Target, a putative sigma-54 modulation protein from Fibrobacterota: MDVQISARHCTISDTLQDHLKEEVEALGKFYPNITSASIVLDRISDLSRHCEISLNVKGAVVVASADEENMGKAIDTALERAKVQLKKANEKQKAHQAEPVSNVTTPQ

Starting nanobody, numbered sequentially along the chain: QVQLVESGGGLVQPRGSLRLSCAASGFTSKIFSISWYRQAPGKEREMVSTIYIFVGDINYSDSVKGRFTISRDNAKNTVYLHMNSLKPEDTAVYYCNAKVIASSPWGQGTQVTVSS

The predicted pose of the binder on its target:
């Protein structure tokens, strides 16, 4: 998985960058075949920090973001939101294949 | 993979102080954050304070701001919650929780009772 991390109006340590790469790679537990990821960390103002996580999956992009009072919380919230979206997307894929025999659905 | 043990709870008088400890063991280098939560009888578990290890940021809930302080001892892999000006409404079981690479292990909890 290719992981790109960018910071706007702030700096981030090499240690934080390495940890974020590990966190995003671990999201593969919730959805197979994530090909790349982008993380944007932005200092919006003295009181607001932004984290956006974009995940390229087969034929789609999953985006999760958070605005919080500090960067640690923004990262934490964005990662949790990404995890929830990936789990939901994976469940939809499984449910799409499990139609009951008593129900007939017209293909689209 | 990461195990957490809380200690330091007990019975204390109003306006008193306690220090809680959350000792982490196992693969502690992967911990992103350590949080204190509390749960009073009949209430939902609520966040008290969080320390973000790699960024150094600290959050407090409004109910404890100015009274509680979170700190960390890297050498002991331990996070402390310094509780001052305690009130009866602070009575709860206090838990620590770690965020570790897509998992969130919990400790067993330590009881804090502020007498009324």
């Amino acid at each position: 998985m290719d992981v790109q991390i960018s910071a706007r109006h702030c700096t981030i340590s090499d240690t934080l960058q390495d940890h974020l790469k590990e966190e995003v790679e671990a999201l593969g537990k919730f959805y197979p075949n994530i090909t790349s990821a982008s993380i944007v960390l932005d200092r919006i103002s003295d009181l607001s920090r932004h984290c956006e996580i974009s995940l390229n999956v087969k034929g789609a992009v999953v985006v999760a973001s958070a605005d919080e009072e500090n960067m640690g919380k923004a990262i934490d919230t964005a990662l949790e939101r990404a995890k929830v979206q990936l789990k939901k997307a994976n469940e939809k894929q499984k449910a799409h294949q499990a139609e009951p025999v008593s129900n007939v659905t017209t293909p689209q | 993979q990461v195990q957490l043990v809380e200690s330091g709870g007990g019975l204390v008088q109003p306006r008193g102080s306690l220090r809680l400890s959350c000792a982490a063991s196992g693969f502690t280098s992967k911990i992103f954050s350590i949080s204190w939560y509390r749960q009073a009888p009949g209430k939902e578990r609520e966040m008290v304070s969080t320390i973000y290890i790699f960024v150094g940021d600290i959050n407090y809930s409004d109910s404890v701001k100015g009274r509680f302080t979170i700190s960390r001892d890297n050498a002991k892999n331990t996070v402390y919650l310094h509780m001052n000006s305690l009130k009866p409404e602070d009575t709860a079981v206090y838990y620590c929780n770690a965020k570790v690479i897509a998992s969130s292990p919990w400790g067993q909890g330590t009881q804090v009772t502020v007498s009324s």

All structures and binding outcomes here are predictions from modeled complexes, not measurements.

## Round 1: F32Y+N59M

F32Y+N59M is predicted to weaken binding sharply, and the variant cannot be placed reliably on the target. In the starting binder, F32 in CDR1 rests against target H19, I75 and D76, while N59 in CDR2 hydrogen-bonds to the target's loop residues E69 and N70. Tyrosine may crowd the first site, and methionine cannot replace those hydrogen bonds, but either substitution could be responsible.

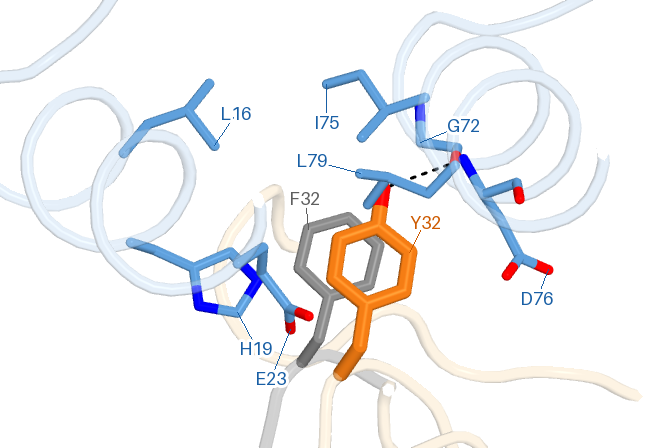
F32Y near target H19, I75 and D76, with the old side chain gray, the new one orange and target residues blue. These views use one predicted model apiece and draw its polar contacts as dashes; the text counts only contacts that most of the models share.

## Round 2: F32Y+Y52E

With F32Y+Y52E, expected affinity falls far below the starting design's, again without a dependable model of the complex. Binder Y52 in CDR2 lies across target G72, K73 and D76. Glutamate gives up that broad ring and could bring a negative charge near D76, although F32Y may also contribute.

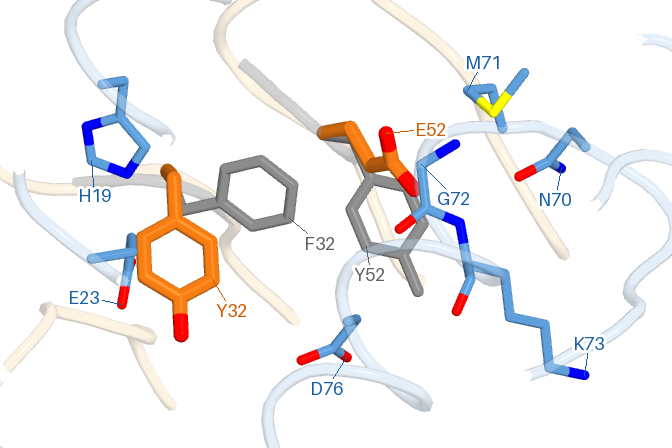
F32Y+Y52E overlaid on the earlier design's pose, near target H19, G72, K73 and D76.

## Round 3: F32N+Y52T

F32N+Y52T is predicted to weaken binding greatly. Both aromatic rings give way to small polar side chains, plausibly removing much of the contact with the target helix carrying G72 and D76. No trustworthy pose emerges to show which loss matters, and the starting design remains the current lead.

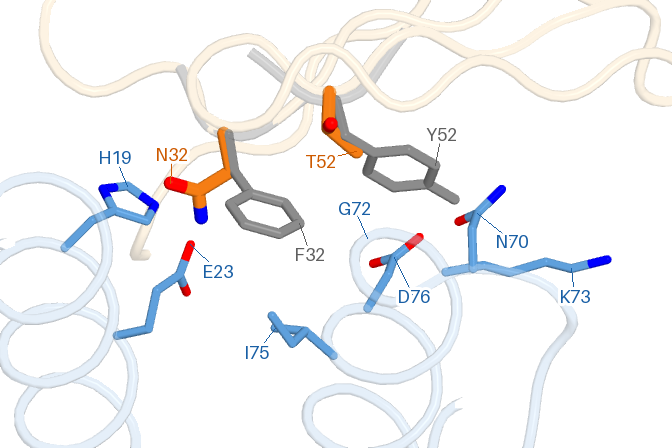
F32N+Y52T overlaid on the earlier design's pose, near target H19, G72, I75 and D76.

## Round 4: V55T

V55T is expected to enhance affinity and becomes the current lead. In CDR2, threonine keeps valine's contact with target L16 and also meets G72, while binder Y52 gains a hydrogen bond to target D76. Threonine has nearly valine's shape with a hydroxyl replacing a methyl, which may suit a partly exposed site.

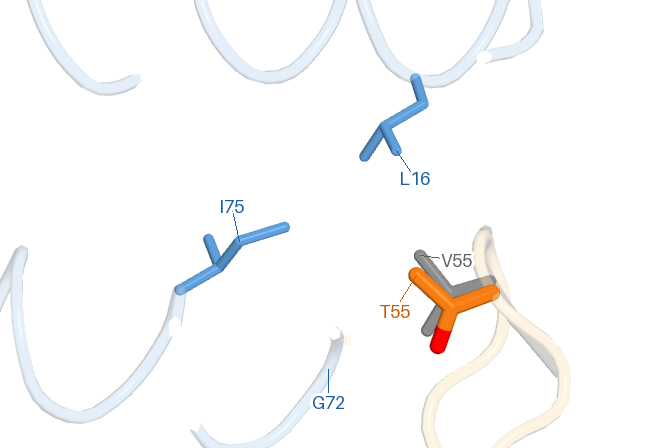
V55T beside target L16, G72 and I75.

## Round 5: F54Y+I101L

Predicted binding strengthens with F54Y+I101L, and both substitutions carry forward. In CDR2, Y54 keeps phenylalanine's contacts with target T15, L16 and H19 and adds a hydrogen bond to H19. In CDR3, L101 leaves H19, stays against target E22 and E23, and forms a backbone hydrogen bond to E23.

Binder A102 also gains a backbone bond to E23 and touches target A26, while binder K30 settles against E22. Leucine's different branching may let CDR3 sit better along this helix, though the benefit cannot be assigned to either substitution.

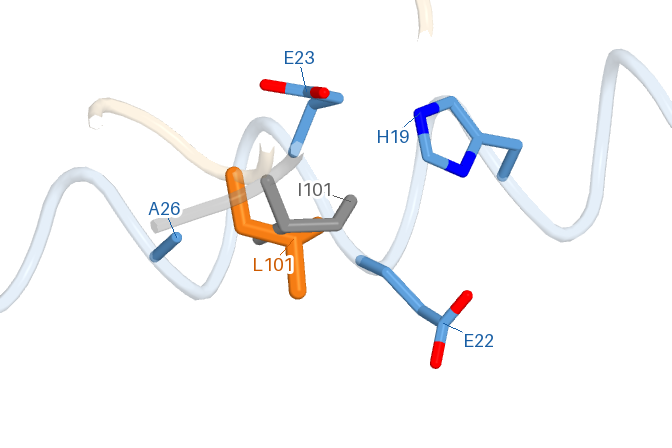
I101L beside target H19, E22, E23 and A26.

## Round 6: K30Y+F32H

K30Y+F32H is expected to reduce affinity relative to the current lead. In CDR1, Y30 still touches target E22 but cannot form lysine's salt bridge. H32 keeps most of phenylalanine's contacts, dropping target G72 and adding a hydrogen bond to H19. Meanwhile, binder L101 and A102 lose their backbone bonds to target E23, and A102 leaves A26. The new bond apparently does not repay the combined losses.

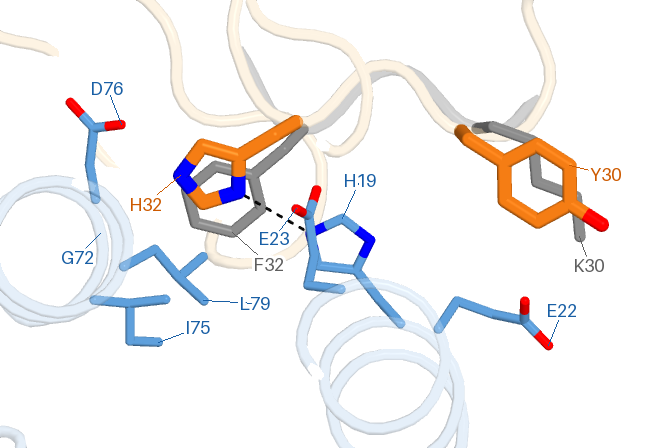
K30Y+F32H near target H19, E22, I75 and D76.

## Round 7: T55V+D57L

A large drop in predicted affinity follows T55V+D57L. V55 touches the same target residues as threonine, L16 and G72. In CDR2, L57 stays against target N70 but loses aspartate's hydrogen bond to the G72 backbone. Binder K99 also loses its salt bridge to target D76, and Y54 leaves L16.

Reversing round 4 probably costs something. So may D57L, since aspartate suits the exposed backbone NH groups at the start of a helix and leucine cannot bond to them.

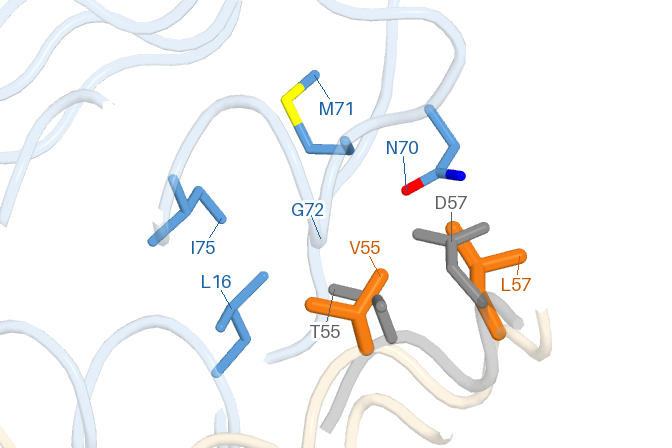
T55V+D57L near target L16, N70, M71 and G72.

## Round 8: T55I+A102F

T55I+A102F is predicted to weaken binding substantially. I55 keeps target L16 but loses G72. In CDR3, F102 adds target L27 to alanine's contacts with A26 and F30, but the backbone bonds from binder positions 101 and 102 to target E23 disappear, as does their neighbor K30's and L101's packing against target E22.

Binder D57 gains a bond to the target M71 backbone and K99 a salt bridge to E80, apparently without compensating. The added bulk at either position may shift the loops.

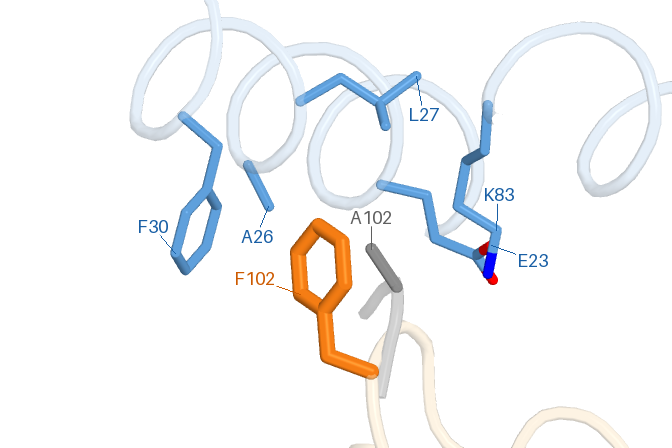
A102F among target E23, A26, L27 and F30.

## Round 9: F32N+K99H

F32N+K99H is expected to enhance affinity, making this variant the current lead. N32 exchanges phenylalanine's packing for hydrogen bonds to target H19 and E23. In CDR3, H99 replaces lysine's salt bridge to target D76 with hydrogen bonds to D76 and E80, and also rests against D76. Binder S33 now bonds to D76, and L101 reaches the target's hydrophobic L27 and L79.

This rearrangement seems to outweigh binder K30 losing its salt bridge and packing with target E22, and Y54 losing L16. Neither substitution is isolated, but F32N was also in round 3, so its effect evidently depends on what accompanies it.

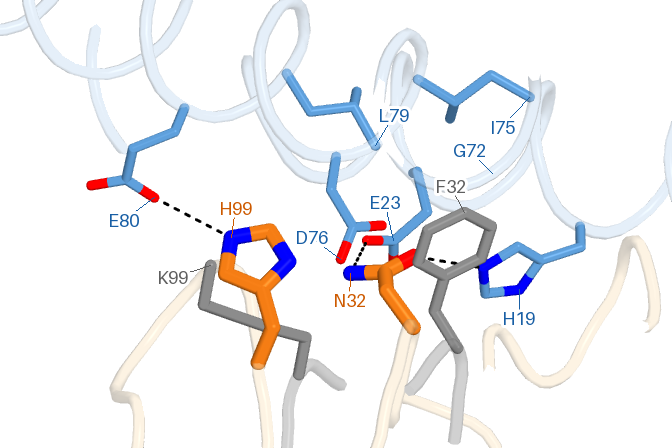
F32N+K99H near target H19, E23, D76 and E80.

## Round 10: Y52R

Y52R is predicted to weaken binding. Arginine keeps contact with target G72 and K73 and replaces the ring's packing against D76 with a salt bridge. Binder H99 loses its hydrogen bond to D76, though it gains contact with E80. Arginine may compete for an aspartate that already has partners, whereas tyrosine covers the helix without doing so.

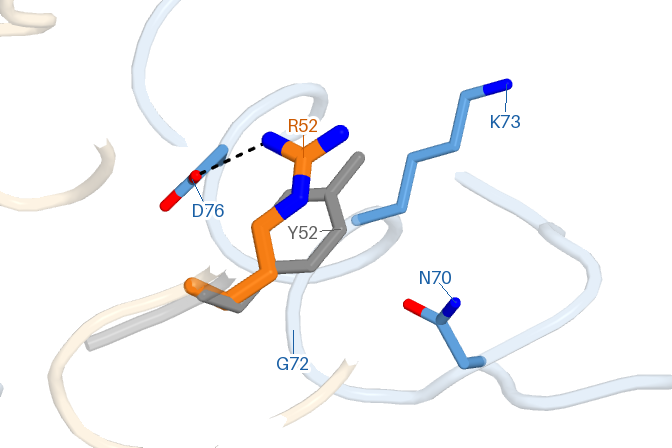
Y52R beside target G72, K73 and D76.

## Round 11: Y52S+I58P

Expected affinity drops steeply with Y52S+I58P, and the complex cannot be modeled with confidence. Serine is probably too small to cover target G72, K73 and D76. Binder I58 only grazes target N70, but proline there could distort the CDR2 backbone between D57 and N59, both of which bond to the target.

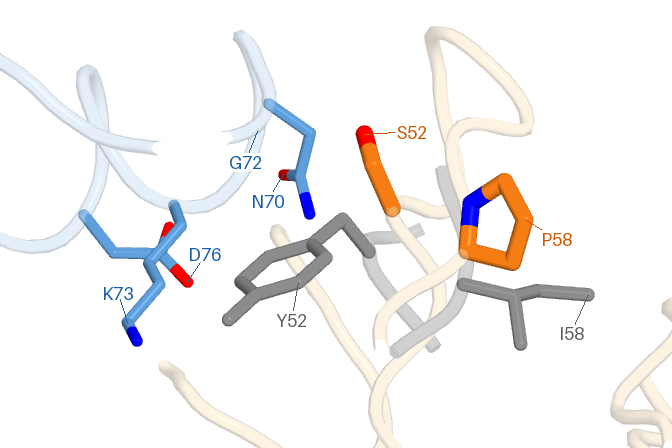
Y52S+I58P near target N70, G72, K73 and D76.

## Round 12: N59H

N59H leaves predicted binding essentially unchanged, so the current lead keeps N59. Histidine retains the hydrogen bond to target E69 and loses the one to N70, while binder Y52 picks up contact with N70. This position seems able to accept another neutral hydrogen-bonding side chain.

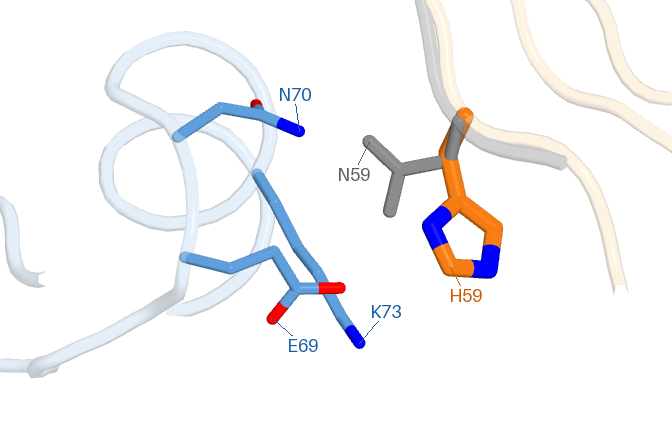
N59H beside target E69, N70 and K73.

## Round 13: Y54S+D57M

Y54S+D57M is expected to reduce affinity severely and yields no reliable pose. Serine removes the ring lying against target T15 and H19, and methionine cannot reproduce aspartate's bonds to the backbone of target M71 and G72. CDR2 plausibly loses its hold on both helices at once.

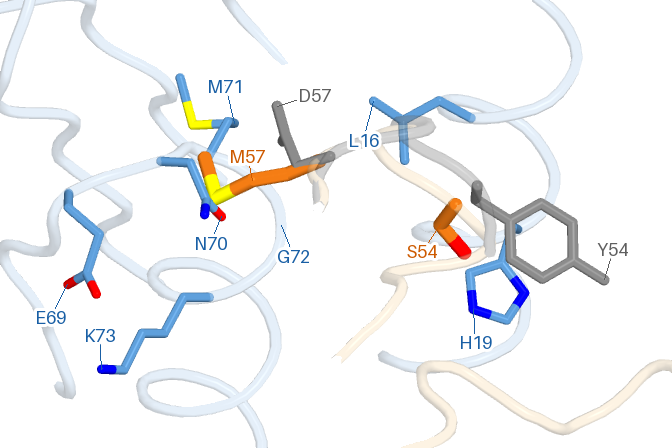
Y54S+D57M overlaid on the earlier design's pose, near target H19, N70, M71 and G72.

## Round 14: Y54R

On its own, Y54R is predicted to weaken binding considerably. Arginine touches target H19 and hydrogen-bonds to it, but loses T15. A flexible, charged side chain seems a poor replacement for a flat ring here, although the contacts do not fully explain the size of the drop.

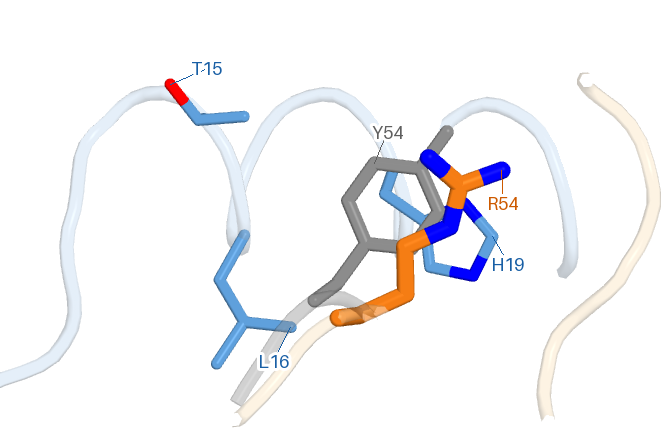
Y54R beside target T15, L16 and H19.

## Round 15: Y54T+H99S

Predicted binding weakens with Y54T+H99S. T54 touches target H19 but not T15. S99 keeps a hydrogen bond to target D76 while losing histidine's packing there and its bond to E80. Both replacements appear too short to span their sites.

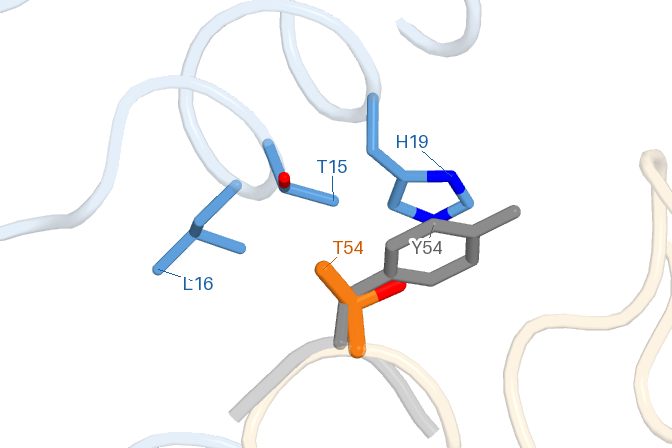
Y54T beside target T15, L16 and H19.

## Round 16: A102I

A102I makes no appreciable difference to expected affinity and is not carried forward. In the current lead, alanine only brushes target F30 and K83. Isoleucine sits against target K29 and F30, and binder H99 gains contact with E80. Extra packing at this edge of the interface seems to add little.

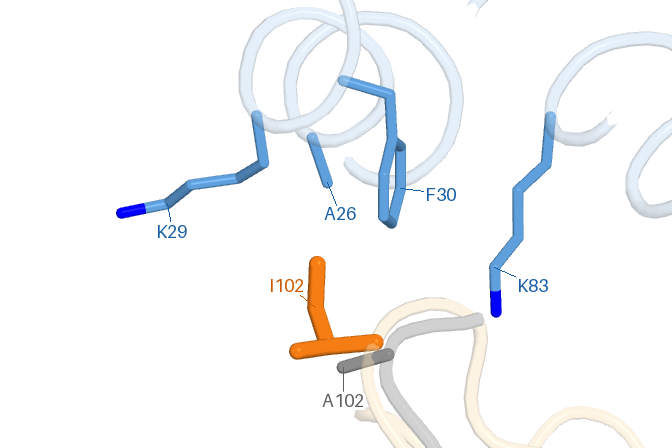
A102I near target K29, F30 and K83.

## Round 17: Y54M+N59R

Y54M+N59R is expected to reduce affinity. M54 keeps target H19 but loses T15, as arginine and threonine did. R59 trades asparagine's hydrogen bonds for a salt bridge to target E69, and also lies against the positively charged K73. Repulsion may offset the salt bridge, though the missing ring at position 54 could explain the result by itself.

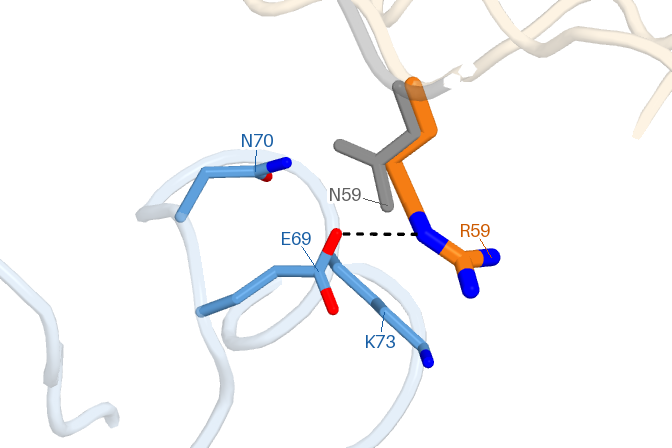
N59R beside target E69, N70 and K73.

## The final design

The best design is the round 9 variant, carrying F32N+F54Y+V55T+K99H+I101L. It has a confidently modeled interface and is predicted to bind far more strongly than the starting nanobody.

Final sequence: QVQLVESGGGLVQPRGSLRLSCAASGFTSKINSISWYRQAPGKEREMVSTIYIYTGDINYSDSVKGRFTISRDNAKNTVYLHMNSLKPEDTAVYYCNAHVLASSPWGQGTQVTVSS

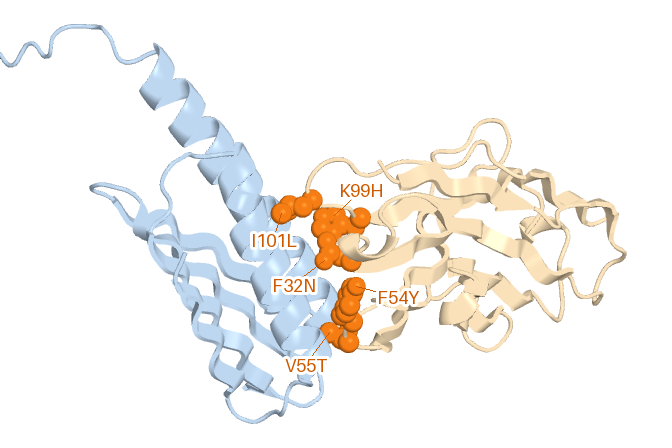
The final complex, with the target pale blue, the binder pale orange and side chains that differ from the start as orange spheres.

## What this target wants

In CDR2, the predictions favor aromatic rings at binder positions 52 and 54, the first over target G72, K73 and D76 and the second against T15 and H19. Between the helices, threonine suits position 55, touching target L16 and G72. They also favor D57 against the target M71 and G72 backbone, although it was only replaced alongside other substitutions, and a neutral hydrogen-bonding residue such as asparagine or histidine at 59, facing E69.

In CDR1 and CDR3, the favored combination is polar: N32 bonds to target H19 and E23, S33 to D76, and H99 to D76 and E80. Beside it, binder L101 supplies a hydrophobic side chain against target E23, L27, L79 and K83, plus a backbone bond to K83.

The predictions argue against giving up either CDR2 ring or putting a hydrophobic residue at 57, and enlarging position 102 brings no predicted gain. Be wary of adding arginine just to reach an acidic residue, since the new salt bridges at 52 and 59 both come in variants with weaker predicted binding.